Mutating a helical minibinder against an AA9 lytic polysaccharide monooxygenase

Target, an AA9 family lytic polysaccharide monooxygenase from leotiomyceta: MKTFFSTVALASVFFLEAANGHYIFQRLTANGAQGGVYQNIRQNTNNNSPVTDLSSTDLRCNVGGGSGASTSTVSVAAGSSLTFTADIAVYHQGPVSFYMTKVSSAASADGSTPWFKIKEIGPTFPGGTWDLQQSYSVNIPSCVPAGEYLVRIEQLAIHNPGAAPQFYISCAQVKVTGGGSKSFSGVSIPGHVKATDPGYTANIYNNFNSYTVPGPKVSTC

Starting binder, 65 residues: QTYEEEPAEVYAHMTPEERAEFHAMLAEMVRLHRERSPEAMRRFRRVFRRFVRFLARIQRKAARQ

Computed backbone of the complex, before any changes:
């Protein structure tokens, strides 16, 4: 029989993780069903620590996420919705972006193929308020070719302008069925975000009246 | 260890309304913790007690399934 924490201990765990500002996107909801922890999301080896090095291949699928051999690939229809769920709610301010890359095999891909952005979530103006959730959803574009893909969520925390922005990243493995024949141009990761991008260097606590999410423009059908 | 499993299991039993309440209390506690004034710490303790009672309700619901 599983032994539960006392409720105070559980509350303290939730608070300490949130106070440290670190989270992991661990679960994928596809076809209306939430998968298990790391079932369809590649497991990282850095616990909840962010990636901060703009030149690292760890920006693709997190530290240790270059291997997908132990991660299941879920079939989904083009146009359908995916939801990424973190272990605790995102609470550091910053944009959320979703990318896809078409690969020969989702289980073996290392993320070196070109990535295209399919959604971004920035702040709302006036006010500069951020959409801080535990779960974020994206639709697979209805026009992409059928085949295997990595789908990448990125939350870029910019809450501390005196320190390097923090990337919270996970990759899901999907096989897209249906779809179309549209080919989007992509970008390399690392390289999709530059240290000089205004959205990477923004001071969100001073005269914050506009924002450009770093990375390529959203690809649309 | 089961730390990551138990928090995720408790969260999984929350309705959308309960998740909204959960996130609001957690964000408030983090904000108050960062402020650290005596007044903020008094309010933090009140919100923390509310959070514990909230989690106890979710744990009881989870145990009944």
């Amino acid at each position: 029989m599983k032994t539960f924490f006392s409720t105070v201990a559980l509350a303290s765990v939730f608070f300490l993780e949130a106070a440290n500002g670190h989270y992991i996107f661990q679960r994928l909801t596809a076809n209306g069903a939430q998968g298990g922890v790391y079932q369809n999301i590649r497991q990282n080896t850095n616990n909840n620590s962010p990636v901060t090095d703009l030149s690292s291949t760890d920006l693709r699928c997190n530290v240790g996420g270059g291997s997908g051999a132990s991660t299941s690939t879920v079939s989904v229809a083009a146009g359908s919705s995916l939801t990424f769920t973190a272990d605790i709610a995102v609470y550091h301010q910053g944009p959320v972006s979703f990318y896809m890359t078409k690969v020969s095999s989702a289980a073996s891909a290392d993320g070196s193929t070109p990535w295209f952005k399919i959604k971004e979530i920035g702040p709302t103006f006036p006010g500069g308020t951020w959409d801080l959730q535990q779960s974020y959803s994206v639709n697979i574009p209805s026009c992409v070719p059928a085949g295997e893909y990595l789908v990448r969520i990125e939350q870029l925390a910019i809450h501390n302008p005196g320190a390097a922005p923090q990337f919270y990243i996970s990759c899901a493995q999907v096989k897209v069925t249906g779809g179309g024949s549209k080919s989007f141009s992509g970008v390399s990761i690392p390289g999709h975000v530059k240290a000089t991008d205004p959205g990477y260097t923004a001071n969100i606590y001073n005269n914050f009246n506009s924002y450009t999410v770093p990375g390529p423009k959203v690809s649309t059908c | 260890q089961t730390y990551e499993e138990e928090p995720a299991e408790v969260y999984a039993h929350m309705t959308p309304e309960e998740r909204a309440e959960f996130h609001a209390m957690l964000a408030e506690m983090v904000r108050l913790h960062r402020e650290r004034s005596p007044e903020a710490m008094r309010r933090f303790r009140r919100v923390f007690r509310r959070f514990v009672r909230f989690l106890a309700r979710i744990q009881r619901k989870a145990a009944r399934q």

The starting site was a largely hydrophobic helix near the target's N-terminus. The binder's first helix met target L10 and F14, its second covered F14, F15, A18 and A19, and its third ran along T7 to F15. All structures and outcomes here were computed, and none was measured experimentally.

1. P7->K replaced a proline in the binder's first helix that touched target L10 and F14. It shifted predicted binding favorably and was kept. The pose adjusted, with the lysine lying against target V13 and F14 and forming a salt bridge to E17. Lysine probably suited this spot because its hydrocarbon stem could cover nonpolar surface while its tip reached the acid.

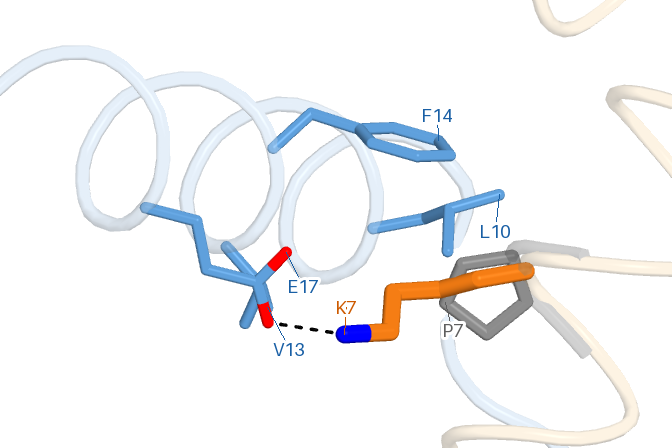
P7->K, with the old side chain in gray, the new one in orange, and target L10, V13, F14 and E17 in blue. Throughout, dashed lines are the polar contacts of just the one model drawn; the text follows the consensus of the predictions, so the two can differ.

2. Y3->I/A27->I changed a tyrosine touching target F5, L10 and V13 and an alanine with no stable contact. The change was neutral for predicted binding and was not retained. In a shifted pose, binder I3 held F5 and V13 while I27 found no partner, so the added hydrophobic bulk apparently went unused.

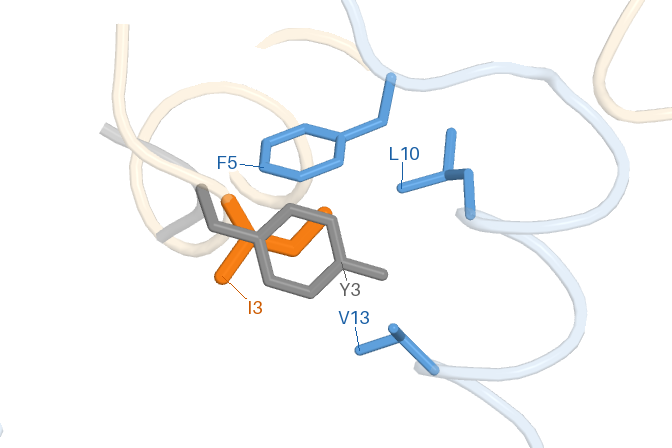
Y3->I beside target F5, L10 and V13.

3. Q1->M/Y3->I paired the same tyrosine mutation with one at the binder's first residue, which had no consistent partner. The modelled interaction was essentially unaffected, and the pair was set aside. The methionine reached target K2 and F4 as the pose moved, but these new contacts brought no net gain.

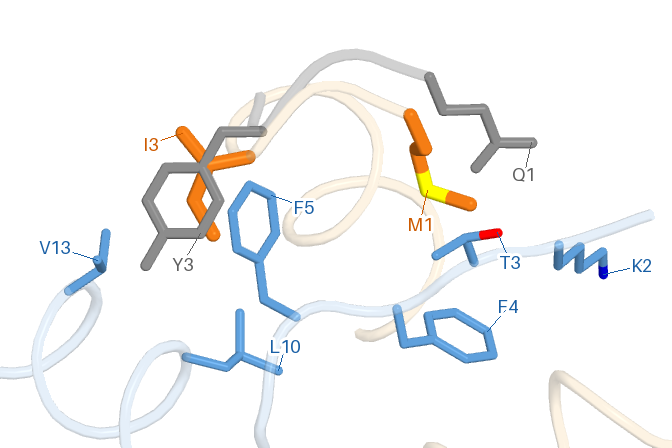
Q1->M/Y3->I near target K2, F4, F5 and V13.

4. Q1->M/R34->W replaced two residues without lasting target contacts, the arginine lying in the second helix. Placed in the best design so far, the pair shifted predicted binding very favorably, and both were kept. Binder M1 again met target K2 and F4, while W34 settled against loop residues H159 and N160. The pose shifted, and target Y91 gained contact with binder V30 and a hydrogen bond from H23. Reaching beyond the target helix probably mattered, although this round alone could not separate the mutations.

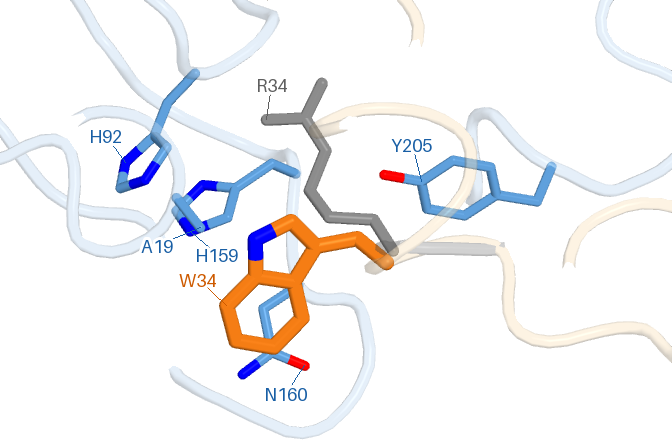
R34->W among target A19, H92, H159, N160 and Y205.

5. E6->Q/W34->R changed the tryptophan against target H159 and N160, plus a glutamate that touched F4, F5 and L10 and hydrogen-bonded to the F5 backbone. The predicted interaction suffered badly, and the variant was dropped. Binder Q6 preserved the glutamate's contacts, but R34 only grazed target A19, and the contacts with Y91 disappeared. New ones with target Y38, Q43 and N47 apparently could not compensate.

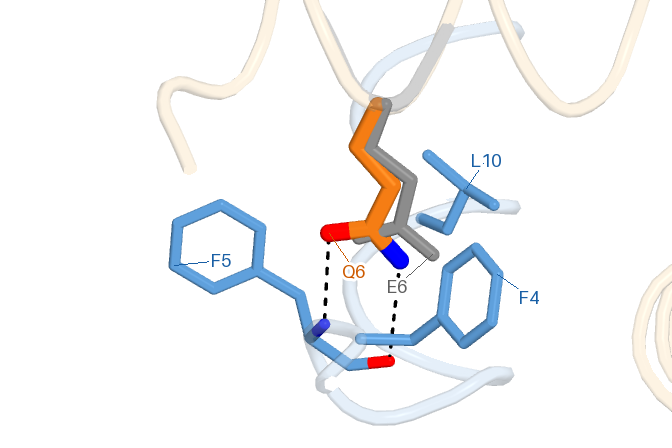
E6->Q beside target F4, F5 and L10.

6. Y3->I came alone this time, replacing a tyrosine that now touched target F5 and V13. The change hurt predicted binding and was not kept. Isoleucine retained both neighbors and added target L10, so the contacts did not explain the loss.

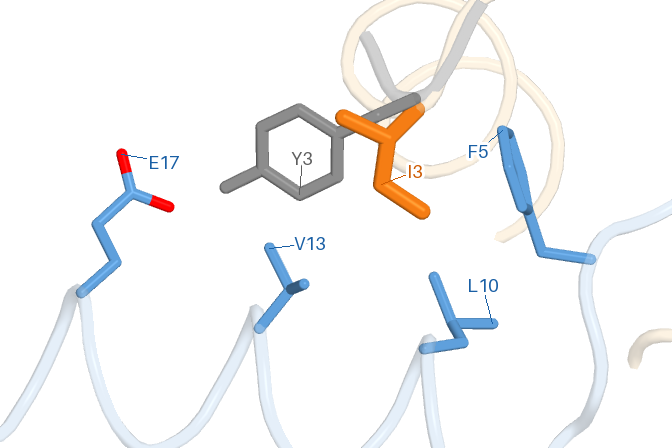
Y3->I with target F5, L10, V13 and E17.

7. Y3->I/Y11->M combined that mutation with replacement of another first-helix tyrosine, which had no regular contact. The pair shifted predicted binding favorably, and both were carried forward. Binder I3 stayed against target F5 and V13, and M11 reached F14. Since Y3->I alone had done worse on the same background, the gain pointed to methionine, whose flexible chain plausibly fitted against the phenylalanine ring more easily.

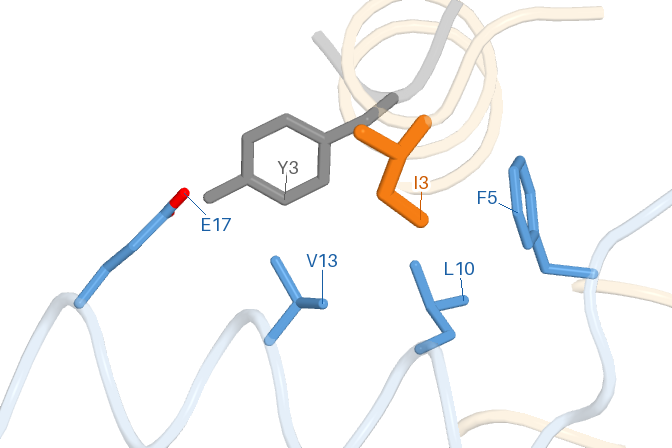
Y3->I in the double mutant, near target F5, L10, V13 and E17.

8. V30->M/E35->T altered the second helix, where the valine sat against target A18, A19 and Y91 and the glutamate against Y205. The change hurt predicted binding severely and was discarded. Binder M30 touched target F15 instead of Y91, and T35 had no steady partner. Binder H23 lost its hydrogen bond to Y91, while A27 and R31 lost their loop contacts. The helix seemed to have loosened from the loops, though neither mutation could be blamed individually.

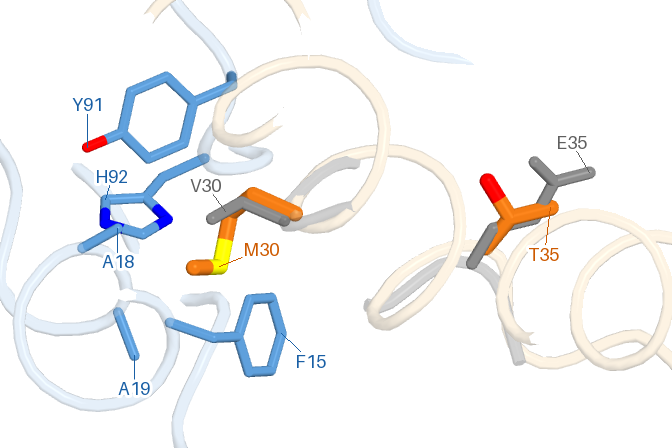
V30->M/E35->T with target F15, A18, A19, Y91 and H92.

9. W34->R by itself removed a tryptophan that now touched target H159, N160 and Y205 and hydrogen-bonded to the A19 backbone. The computed interaction suffered greatly, so tryptophan stayed. Arginine lay against target Y91 instead, and binder H23, L26 and A27 lost interactions with that tyrosine. This isolated the importance of W34, whose broad, rigid ring probably anchored the helix against the loops.

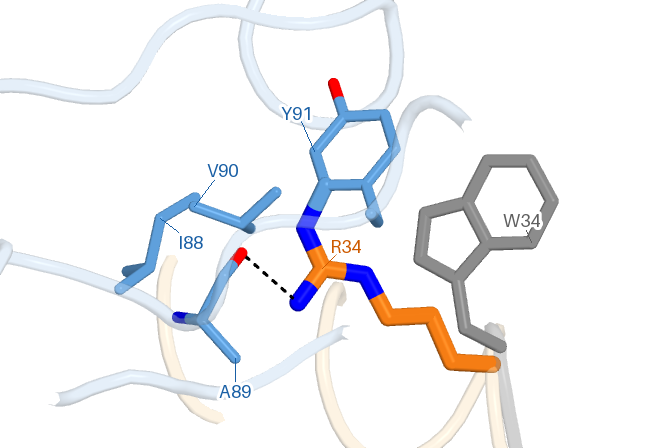
W34->R near target I88, A89, V90 and Y91.

10. E6->S shortened the residue that touched target F4, F5 and L10 and bonded to the F5 backbone. It left predicted binding about where it was and was not adopted. Serine only brushed those residues, while binder V10 picked up target L10. The glutamate's contacts therefore looked dispensable or easily replaced.

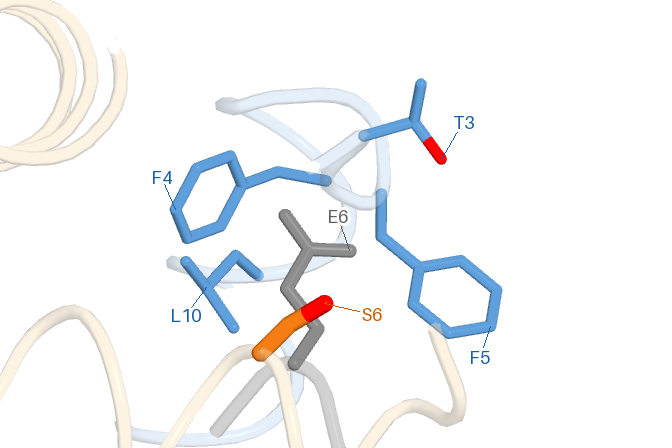
E6->S beside target T3, F4, F5 and L10.

11. R31->L replaced a second-helix arginine resting against target Q93. The change hurt predicted binding, so arginine remained. Leucine kept Q93 and added target Y205, leaving no lost contact to explain the result. A long polar side chain may simply have suited the glutamine's surroundings better.

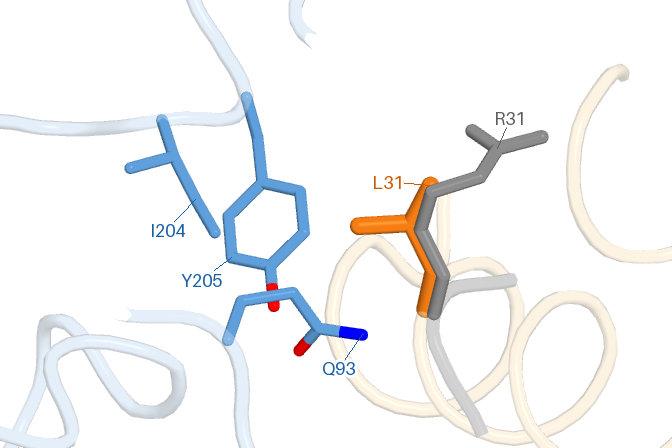
R31->L near target Q93, I204 and Y205.

12. V30->Y/F51->Y changed the valine against target A18, A19 and Y91 and a third-helix phenylalanine against A11 and F14. The predicted interaction suffered heavily, and the pair was rejected. The binder could not be placed reliably, so there were no new contacts to interpret. Crowding at position 30 or a buried hydroxyl at 51 were both plausible, but neither was tested alone.

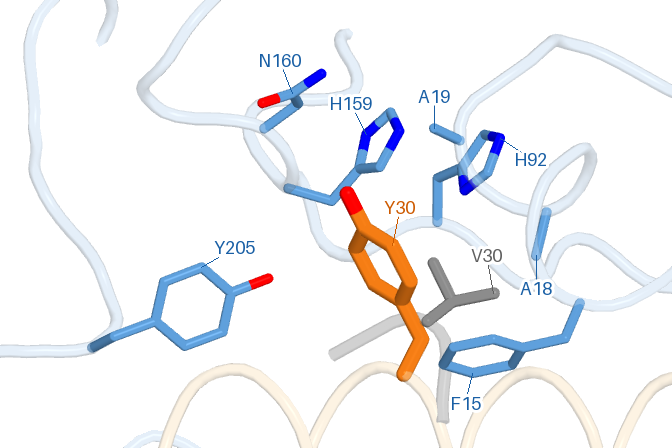
V30->Y with target F15, A18, A19, H92, H159, N160 and Y205.

13. M1->Q/E6->Q replaced the methionine against target K2 and F4 and the glutamate against F4, F5 and L10. Predicted binding stayed about level, and the best design so far was unchanged. Binder Q1 made only glancing contact, and Q6 kept F4 and F5 without the backbone hydrogen bond. This end of the binder appeared to contribute little.

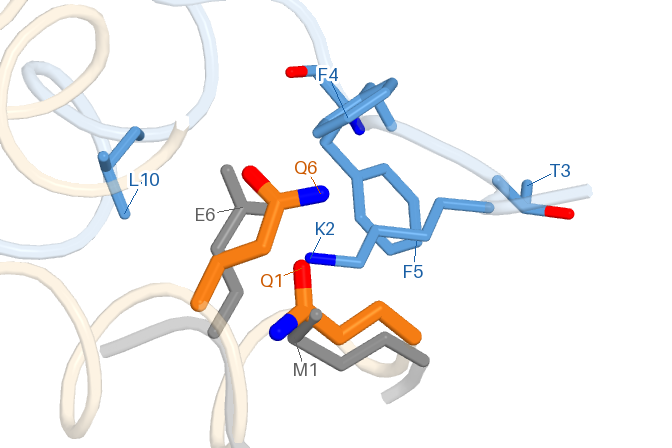
M1->Q/E6->Q near target K2, T3, F4, F5 and L10.

14. M29->F put an aromatic ring in place of a second-helix methionine touching target F15. The change hurt modelled binding and was dropped. The ring still met F15, but binder L26 lost that residue and binder F48 lost target S12. The stiffer side chain probably disturbed its neighbors' fit.

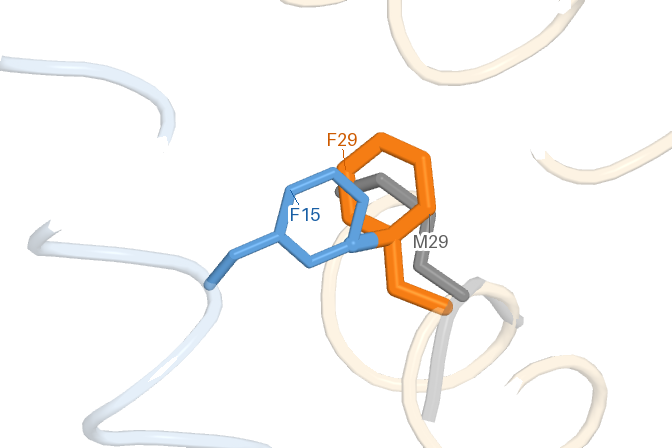
M29->F beside target F15.

15. L26->F enlarged a leucine bridging target F14, F15, A18 and Y91. The predicted interaction suffered sharply, so leucine stayed. Phenylalanine lost F15, binder V30 moved off target A18 and A19, and binder H23 no longer hydrogen-bonded to Y91. The ring was probably too bulky for this junction of helix and loop.

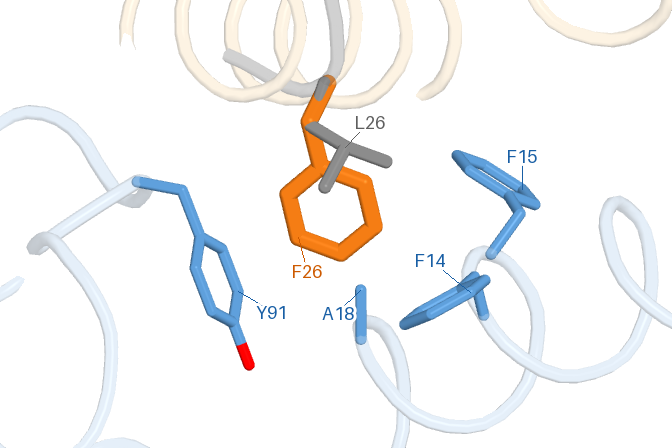
L26->F among target F14, F15, A18 and Y91.

The best design overall came from round 7, carried Q1->M/Y3->I/P7->K/Y11->M/R34->W, and was predicted to bind far better than the start: MTIEEEKAEVMAHMTPEERAEFHAMLAEMVRLHWERSPEAMRRFRRVFRRFVRFLARIQRKAARQ

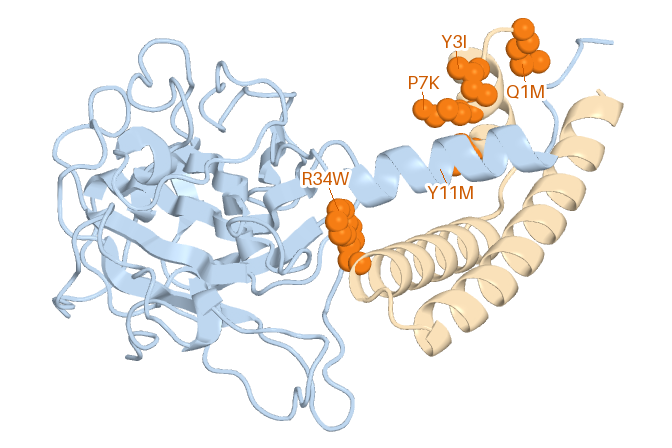
The final complex, with the target in pale blue, the binder in pale orange, and side chains that differ from the start as orange spheres.

The predictions favored a binder that wrapped the target's hydrophobic helix and also reached the nearby loops. Binder F22, L26, M29, F44, F48, F51, V52 and L55 supplied the nonpolar cover, though most were never varied. The clearest preference was for tryptophan at 34, against target H159, N160 and Y205. Lysine at 7 near target E17, flexible methionine at 11 against F14, and arginine over leucine at 31 beside Q93 were also favored. Binder positions 1 and 6 tolerated the replacements tried.

The predictions disfavored aromatic bulk at binder positions 26 and 29, and both pairs that enlarged V30, so the original aliphatic residues looked safest there. They also favored preserving the hydrogen bond from binder H23 to target Y91, which vanished in every large setback that had an interpretable pose.